Antibody replacements against a bacterial DUF2124 protein

The target is a DUF2124 domain-containing protein from bacteria: MADPSIRKKPFAIAVQPDRRRGEQEMKKRVLFEGADHTNMLPCFRRLVIETGIRKQENLIFAGCEGPCYSMATFFSFAIRDLNLSLYFAADAKLEQIRRLEYVKGVGMVATEREKPVKSKVLVLMSGLVHVPFENTLSLVREVLGEEGIIIGETVVPGLFEEKEWHTRIPFRYIFEFSMRNPTVYKMEE

The starting antibody Fv, numbered sequentially along each chain, is: VH: EVQLVESGGGLVQPGGSLRLSCAASGFGSILYMDHWVRQAPGKGLEWVASIDLYDGNTYYADSVKGRFTISADTSKNTAYLQMNSLRAEDTAVYYCARSRALKSSYRNFSYWGQGTLVTVSS VL: DIQMTQSPSSLSASVGDRVTITCRASQSIDDALAWYQQKPGKAPKLLIYSATSLKSGVPSRFSGSRSGTDFTLTISSLQPEDFATYYCQQSYSYSGYSITFGQGTKVEIK

Predicted structure:
Amino acid sequence: MADPSIRKKPFAIAVQPDRRRGEQEMKKRVLFEGADHTNMLPCFRRLVIETGIRKQENLIFAGCEGPCYSMATFFSFAIRDLNLSLYFAADAKLEQIRRLEYVKGVGMVATEREKPVKSKVLVLMSGLVHVPFENTLSLVREVLGEEGIIIGETVVPGLFEEKEWHTRIPFRYIFEFSMRNPTVYKMEE
Amino acid sequence: EVQLVESGGGLVQPGGSLRLSCAASGFGSILYMDHWVRQAPGKGLEWVASIDLYDGNTYYADSVKGRFTISADTSKNTAYLQMNSLRAEDTAVYYCARSRALKSSYRNFSYWGQGTLVTVSS
Amino acid sequence: DIQMTQSPSSLSASVGDRVTITCRASQSIDDALAWYQQKPGKAPKLLIYSATSLKSGVPSRFSGSRSGTDFTLTISSLQPEDFATYYCQQSYSYSGYSITFGQGTKVEIK
Repeated sequence: MADPSIRKKPFAIAVQPDRRRGEQEMKKRVLFEGADHTNMLPCFRRLVIETGIRKQENLIFAGCEGPCYSMATFFSFAIRDLNLSLYFAADAKLEQIRRLEYVKGVGMVATEREKPVKSKVLVLMSGLVHVPFENTLSLVREVLGEEGIIIGETVVPGLFEEKEWHTRIPFRYIFEFSMRNPTVYKMEE
Repeated sequence: EVQLVESGGGLVQPGGSLRLSCAASGFGSILYMDHWVRQAPGKGLEWVASIDLYDGNTYYADSVKGRFTISADTSKNTAYLQMNSLRAEDTAVYYCARSRALKSSYRNFSYWGQGTLVTVSS
Repeated sequence: DIQMTQSPSSLSASVGDRVTITCRASQSIDDALAWYQQKPGKAPKLLIYSATSLKSGVPSRFSGSRSGTDFTLTISSLQPEDFATYYCQQSYSYSGYSITFGQGTKVEIK
């Protein structure tokens, strides 16, 4: 194995249209990548800075309740000091938008429900492929600003292409990452 | 990023018809509105027609209502302008343009094609 | 229909000059106003949207402002590449779809 960290690297991928297959096939190039899985937060933070989001602008994570919420609190921790307004929309539902806030001694947590806000960055998390697409569409049309940027987040390579989201959602970036294969060791004497 | 290319312009007699096409290279057409904007030689810009690719609603300037029809084929990422009962005053460069169809955004023409010339002359 | 009255129709200026162009809407359009630059033989290019927001990639010497129904495009220090015709555009669609442009302002180098 030339480099065991290669298959674990988080990726930020710039997305551009491909004209060969009805002009809707995704064409991707690697923008940057982390050294290994411990770089998930630095890589996400670098991606957020790359978007050009400014202080006090809004960033919304949208994902399934439960696992996606946990990952949203994980990723938002990396950007807690950028003076952004951070939110989580459970199942991409407009009525389920909550503010994410840093709580000393705990970390990032969802707090008060908020009315929809205009967002500069919208992070669509991979768990959304399991909820009605209409939720995501309505959320995007309601909250995305004129120059708003959509990031797709996934641990499954090519998920958004496989689910044909790329023909409907104009992703600017894909944040793709992987973990080592889950392995359980039984310790023996 | 998004590129728009018009085609179908040409010379036509008054009362004739033409169909313009606008091929787009972009993603996610259901997040956009497509528009036609024309410019007579030496004159300013005039909005002609719009279509919302999410709900299919269409809109027309009074000067073309009843004569022009905007449509789109989202599978081909292409919009069309069918122009009937053409008049000399319809002579112009016709641009296609695209705006985001978002609640928080106005109809800002963020993307433009290079235009196609329509000449209506006897 | 909402009328956009743009002035002046043309102006001459030198490189480095501060240039202002105004548009007046015939009724309130909130901030539903955009500014475009068009060079000869080319399609228009969006400069300013929502009255005051600078489109990404547009030089910071361009700015927009609003006072009621009066809107202003300012070029703080005119550059040689700023020769063009400038248009304002409203897209206030509250009670019927309507898009209108101002008549244009041709900016020429002195």

Every structure and outcome here comes from a computer prediction, and none has been tested by experiment.

What happens if VH Ser104 goes to Gly and VH Ser105 to Ala, both in CDR-H3? The design ranks about the same. Ser104 only grazes the target around Lys118 and Arg141 to Leu144, Ser105 grazes target Leu144 to Glu146, and neither new residue keeps a steady contact. The hydroxyls seem to contribute little here, and the starting design remains the best so far.

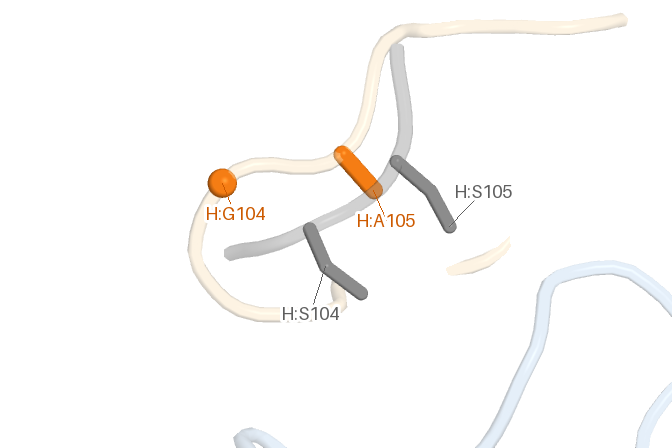
VH Ser104 to Gly and Ser105 to Ala, with the old binder overlaid on the new pose and no target residue near enough to draw; in the close-ups, old side chains are gray, new ones orange and target residues blue. Here and below, any dashes link polar atoms that lie close in one sampled model; the text counts only contacts that most of the models share.

What about VL Ser56 to Thr, in CDR-L2? Predicted binding is essentially unchanged. Threonine keeps a hydroxyl and, like serine, hydrogen-bonds to target Glu147 through both backbone and side chain. Elsewhere, VH Leu102 loses contact with target Arg141. The extra methyl brings no evident gain, so serine stays.

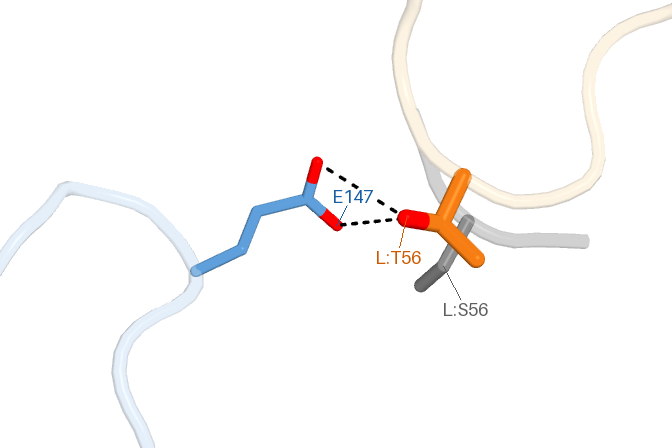
VL Ser56 to Thr, with target Glu147.

Does VH Ser110 to Asn, in CDR-H3, make a difference? The ranking hardly moves. The amide takes over serine's hydrogen bond to target Glu146, while VH Leu102 again parts from target Arg141. Either polar group appears to serve, and the replacement is not kept.

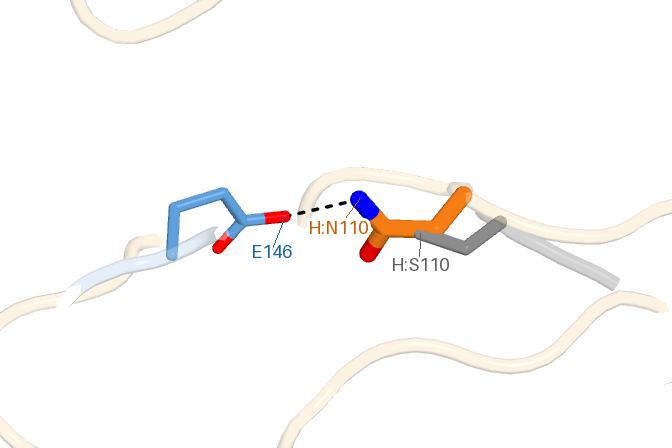
VH Ser110 to Asn, with target Glu146.

How does CDR-H1 respond to VH Phe27 to Pro together with VH Ile30 to Leu? The modelled interaction is about as strong as before. Phe27 lies against target Pro17, Met26 and Pro170, whereas proline merely brushes target His166. Ile30 touches target Leu137 and makes a backbone hydrogen bond to target Arg141; leucine rests on target Arg168 instead. The antibody settles differently, which may offset the losses. Neither replacement goes forward.

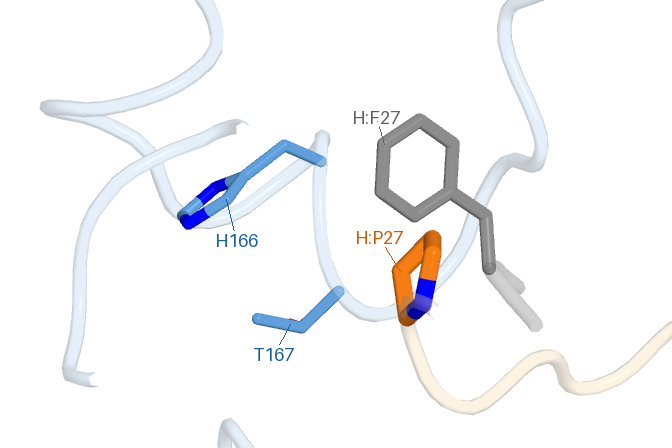
VH Phe27 to Pro, with target His166 and Thr167 and the old binder overlaid on the new pose.

In the same loop, what comes of VH Gly28 to Asn and VH Tyr32 to Pro? The pair is predicted to destabilize the complex greatly. Gly28 skims target Thr167 and Arg168, and Tyr32 skims target Pro170. Afterwards, Asn28 leans on that proline and Pro32 has no steady partner. As the antibody moves, VH Ser29 and Ile30 gain contacts, but VH Leu31 leaves target Val140 and Pro170, and VH Arg100 loses its hydrogen bond to the backbone of target Gly148. Removing glycine or adding proline could each reshape the loop, so both are suspect, and both are dropped.

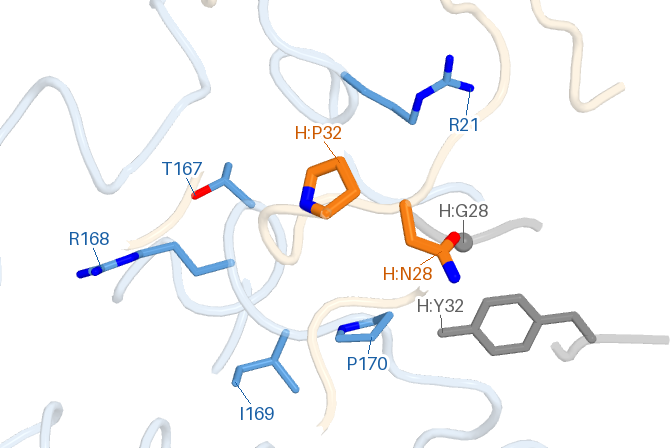
VH Gly28 to Asn and Tyr32 to Pro, with target Arg21 and Thr167 to Pro170.

Suppose VH Gly28 to Ile is combined with VH Lys103 to Asp, in CDR-H3? The design ranks far lower and is set aside. Lys103 lies against target Glu142, forms a salt bridge with it, and shares a backbone hydrogen bond with target Arg141. The variant cannot be placed reliably, so its contacts are unknown. Aspartate may repel the glutamate, and isoleucine may crowd the space that glycine leaves; this step cannot separate the two.

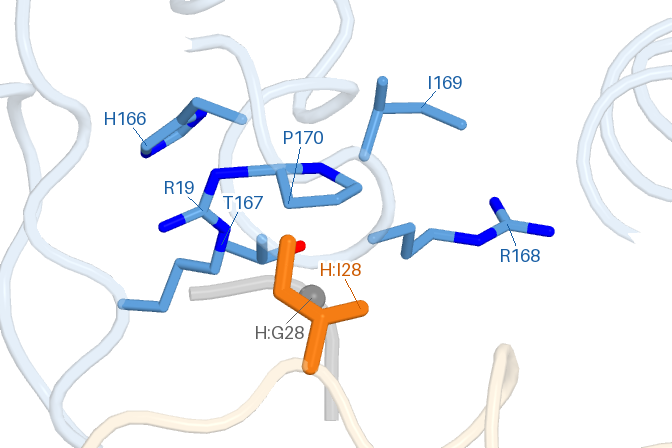
VH Gly28 to Ile, with target Arg19 and His166 to Pro170.

What follows from VH Leu31 to His, in CDR-H1, with VL Tyr49 to Ile, in the framework? This is a much poorer predicted binder, with no dependable position on the target. Leu31 nestles among target Val140, Arg141 and Pro170, a largely nonpolar setting that may suit histidine less. Tyr49 lies against target Glu146 and Glu147 and hydrogen-bonds to the latter, which isoleucine's side chain cannot do. Either change could be responsible, and neither is kept.

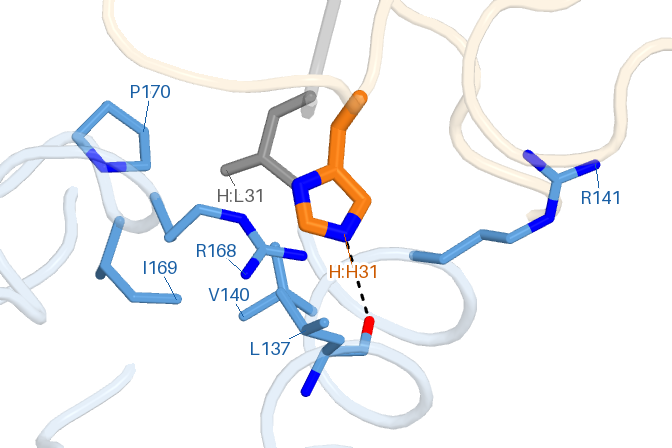
VH Leu31 to His, with target Leu137, Val140, Arg141 and Arg168 to Pro170.

And if VH Lys103 to Asp is paired with VH Asn108 to Lys, also in CDR-H3? Predicted binding weakens sharply, and the pair is discarded. Asn108 touches and hydrogen-bonds to target Glu146. Lysine might seem a natural partner for that acid, but the model finds no convincing arrangement. Asp103 has now appeared in two large setbacks, consistent with repulsion from target Glu142, though it has never been tested alone.

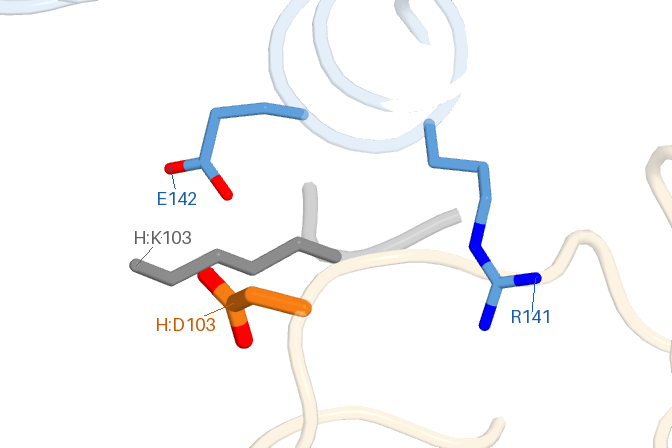
VH Lys103 to Asp, with target Arg141 and Glu142.

What does VL Lys55 to Asn, in CDR-L2, do by itself? The modelled interaction gets far weaker. Lysine forms a salt bridge with target Glu147, and with the shorter, neutral asparagine the placement of the antibody becomes uncertain. Reach and positive charge probably both help beside this acidic loop, so lysine stays.

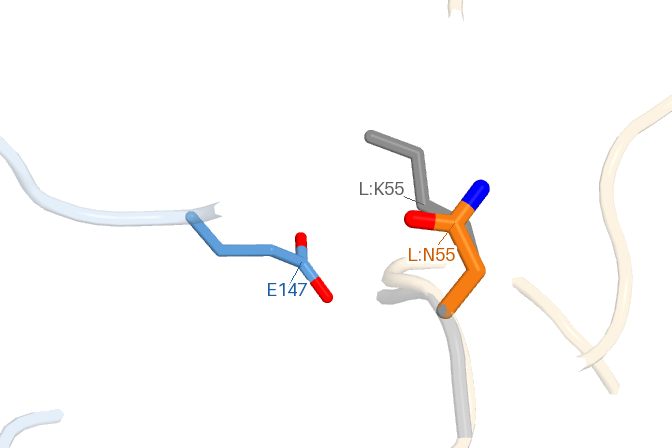
VL Lys55 to Asn, with target Glu147 and the variant overlaid on the earlier design's pose.

How does VH Leu102 to Arg fare in CDR-H3? It ranks lower. Leucine sits against target Arg141 and Leu144. Arginine touches target Arg141 and Glu142 and hydrogen-bonds to the backbone of target Leu144, but brings its charge close to target Lys118. The antibody shifts: VH Arg100 trades its bond to target Gly148 for contacts with Leu144, while VH Leu31 and Ala101 lose their hold on target Arg141. Repulsion and extra bulk plausibly outweigh the new contacts, and leucine is retained.

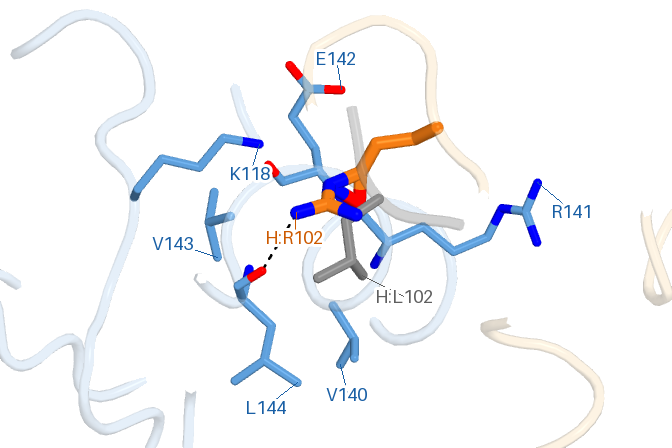
VH Leu102 to Arg, with target Lys118 and Val140 to Leu144 and the old binder overlaid on the new pose.

What of VH Lys103 to Ser together with VH Asn108 to Pro? The pair is predicted to strengthen binding. Ser103 keeps the backbone bond to target Arg141 and stays against target Glu142, with a hydrogen bond in place of the salt bridge. Pro108 gives up the hydrogen bond to target Glu146 but still rests against it. Positive charge at 103 is evidently dispensable in this combination. Proline may stiffen the loop in a useful shape, although neither replacement can claim the credit alone. Both are carried forward in the new best design so far.

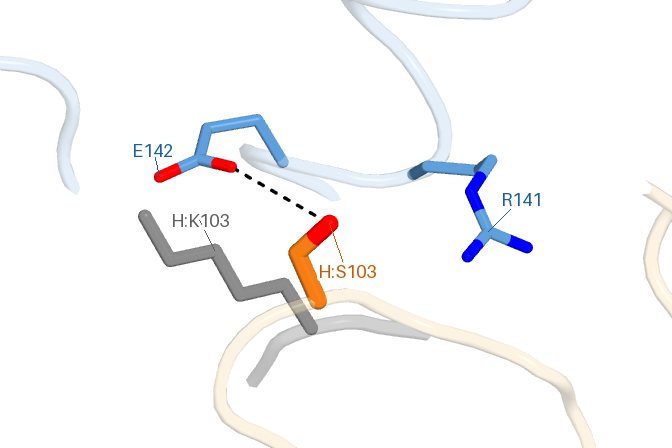
VH Lys103 to Ser, with target Arg141 and Glu142.

On that background, what does VH Tyr32 to Asp do? The design falls far down the ranking, and no trustworthy complex emerges. Tyrosine only brushes target Pro170, so the direct contact does not explain the loss. With the earlier proline variant in mind, one possibility is that the ring supports the antibody's own loop structure. Tyrosine stays.

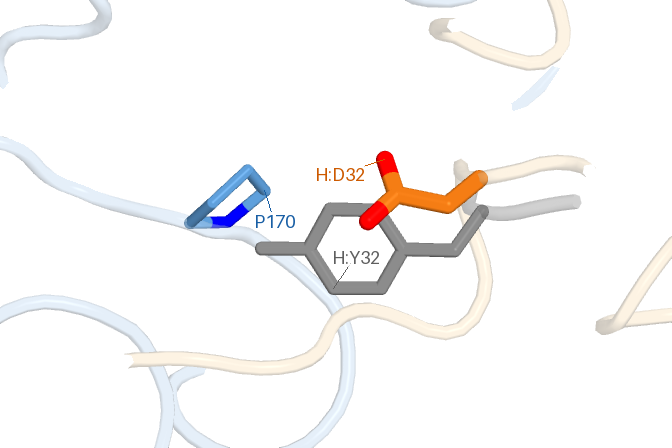
VH Tyr32 to Asp, with target Pro170.

What if VH Leu102 goes to Phe? That is predicted to destabilize the complex severely. Where leucine lies against target Arg141 and Leu144, the ring hardly reaches Arg141. The antibody repositions and VH Asp52 gains a salt bridge to target Arg141, but VH Ala101 loses its backbone bond to that residue and VL Lys55 its salt bridge to target Glu147. Both larger residues tried at 102 do worse, suggesting that fit matters as well as hydrophobicity. Leucine remains.

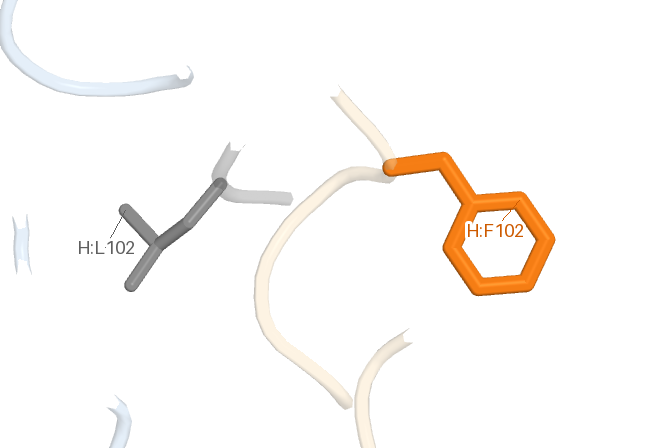
VH Leu102 to Phe, with the old binder overlaid on the new pose and no target residue near enough to draw.

Next door, what is the effect of VH Ala101 to Ser? The result is a better predicted binder. Alanine hydrogen-bonds to target Arg141 only through its backbone; serine keeps that bond and adds one from its side chain. The pose adjusts, bringing VH Arg100 against target Glu146 and costing VH Tyr54 a hydrogen bond to target Glu134. The hydroxyl probably helps by supplying a polar partner with little extra bulk. Ser101 joins the best design so far.

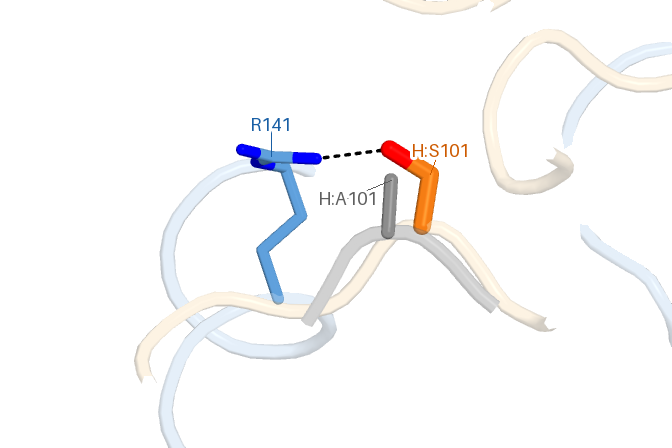
VH Ala101 to Ser, with target Arg141.

How do VH Tyr32 to Arg and VL Tyr49 to Lys behave together? The modelled interaction becomes much weaker, and the antibody has no reliable placement. Tyr32 is again only at the edge of target Pro170, whereas Tyr49 lies along target Glu146 and Glu147 and hydrogen-bonds to Glu147. Lysine offers those acids an opposite charge but no flat ring. Since replacing Tyr32 alone has already proved costly, the share due to Lys49 is unclear. Both tyrosines stay.

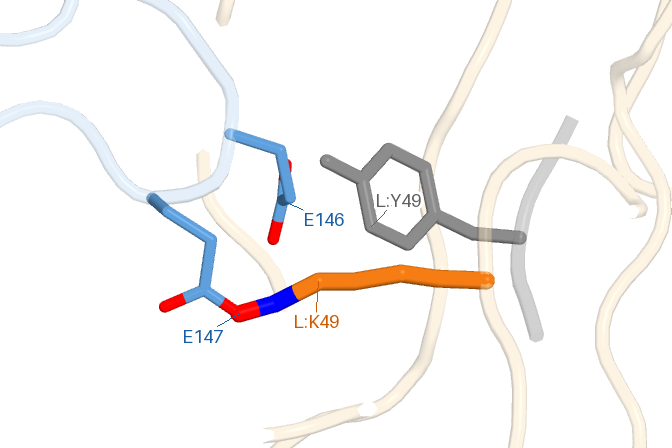
VL Tyr49 to Lys, with target Glu146 and Glu147.

What happens when VH Ser105 to Ala is combined with VL Ser56 to Asn? The design ranks lower and is not kept. In the best design so far, Ser105 hydrogen-bonds to target Glu146, a contact alanine loses. Asn56 touches target Glu147 and keeps the backbone bond, but not the side-chain one. VH Ser103 also loses a backbone bond to target Lys118. Ala105 was tolerated in the first step, when Ser105 had no such hydrogen bond, so its cost may depend on context, or Asn56 may account for the decline.

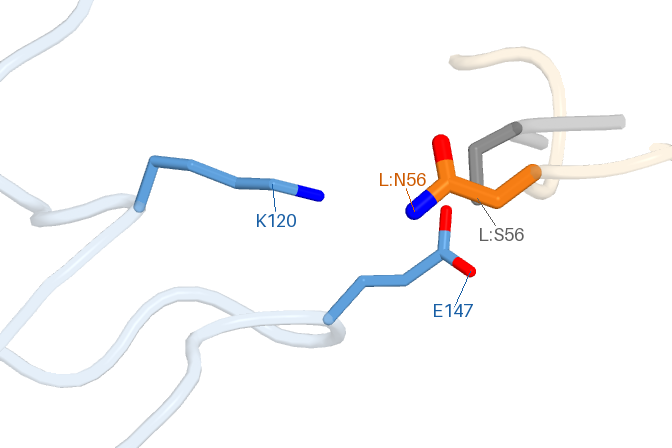
VL Ser56 to Asn, with target Lys120 and Glu147.

And VH Tyr54 to Asp, in CDR-H2? Binding is predicted to weaken greatly, so tyrosine stays. Its ring covers target Leu137 and Arg141, while the aspartate variant cannot be positioned with confidence. An acid could in principle pair with the arginine, but it probably cannot replace a broad surface against leucine and the arginine's hydrocarbon stem.

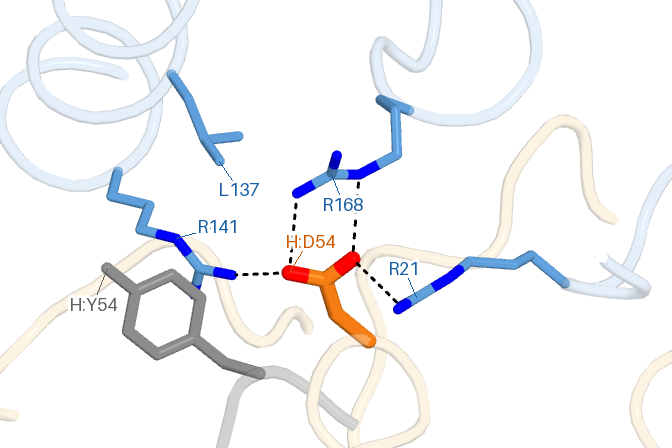
VH Tyr54 to Asp, with target Arg21, Leu137, Arg141 and Arg168.

The best design overall carries VH Ala101 to Ser, Lys103 to Ser and Asn108 to Pro. It ranks far higher than the start, and its interface is predicted with confidence.

Its sequence is: VH: EVQLVESGGGLVQPGGSLRLSCAASGFGSILYMDHWVRQAPGKGLEWVASIDLYDGNTYYADSVKGRFTISADTSKNTAYLQMNSLRAEDTAVYYCARSRSLSSSYRPFSYWGQGTLVTVSS VL: DIQMTQSPSSLSASVGDRVTITCRASQSIDDALAWYQQKPGKAPKLLIYSATSLKSGVPSRFSGSRSGTDFTLTISSLQPEDFATYYCQQSYSYSGYSITFGQGTKVEIK

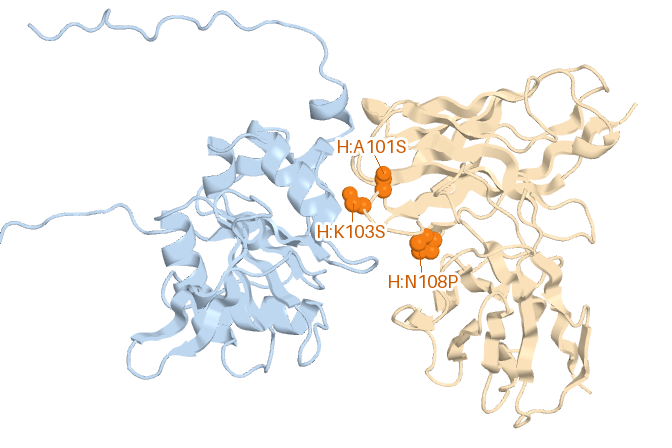
The whole final complex, with the target pale blue, the binder pale orange and the side chains that differ from the start as orange spheres.

What, then, does this target want? Along its helix from Leu137 to Glu142 and the neighboring Leu144, the predictions favor nonpolar cover from VH Leu31, Tyr54 and Leu102, with small hydrogen-bonding side chains between: VH Ser101 for target Arg141, and VH Ser103, tested with Pro108, for target Glu142.

At the target's loop from Gly145 to Gly148, they favor VH Arg100 bonding to the backbone, VH Pro108 and VL Tyr49 lying against the glutamates, and hydroxyls at VH 105 and VL 56, where threonine also serves. VL Lys55 is worth keeping, although its salt bridge is not among the final contacts, and so is VH Tyr32, despite its slight contact. VH Phe27 and Ile30 appear more negotiable.

The predictions disfavor larger side chains at VH 102, aspartate at VH 32 or 54, and asparagine at VL 55. Less certainly, since these changes came in pairs, they argue against an acid at VH 103 and against replacing VH Gly28, VH Leu31 or VL Tyr49.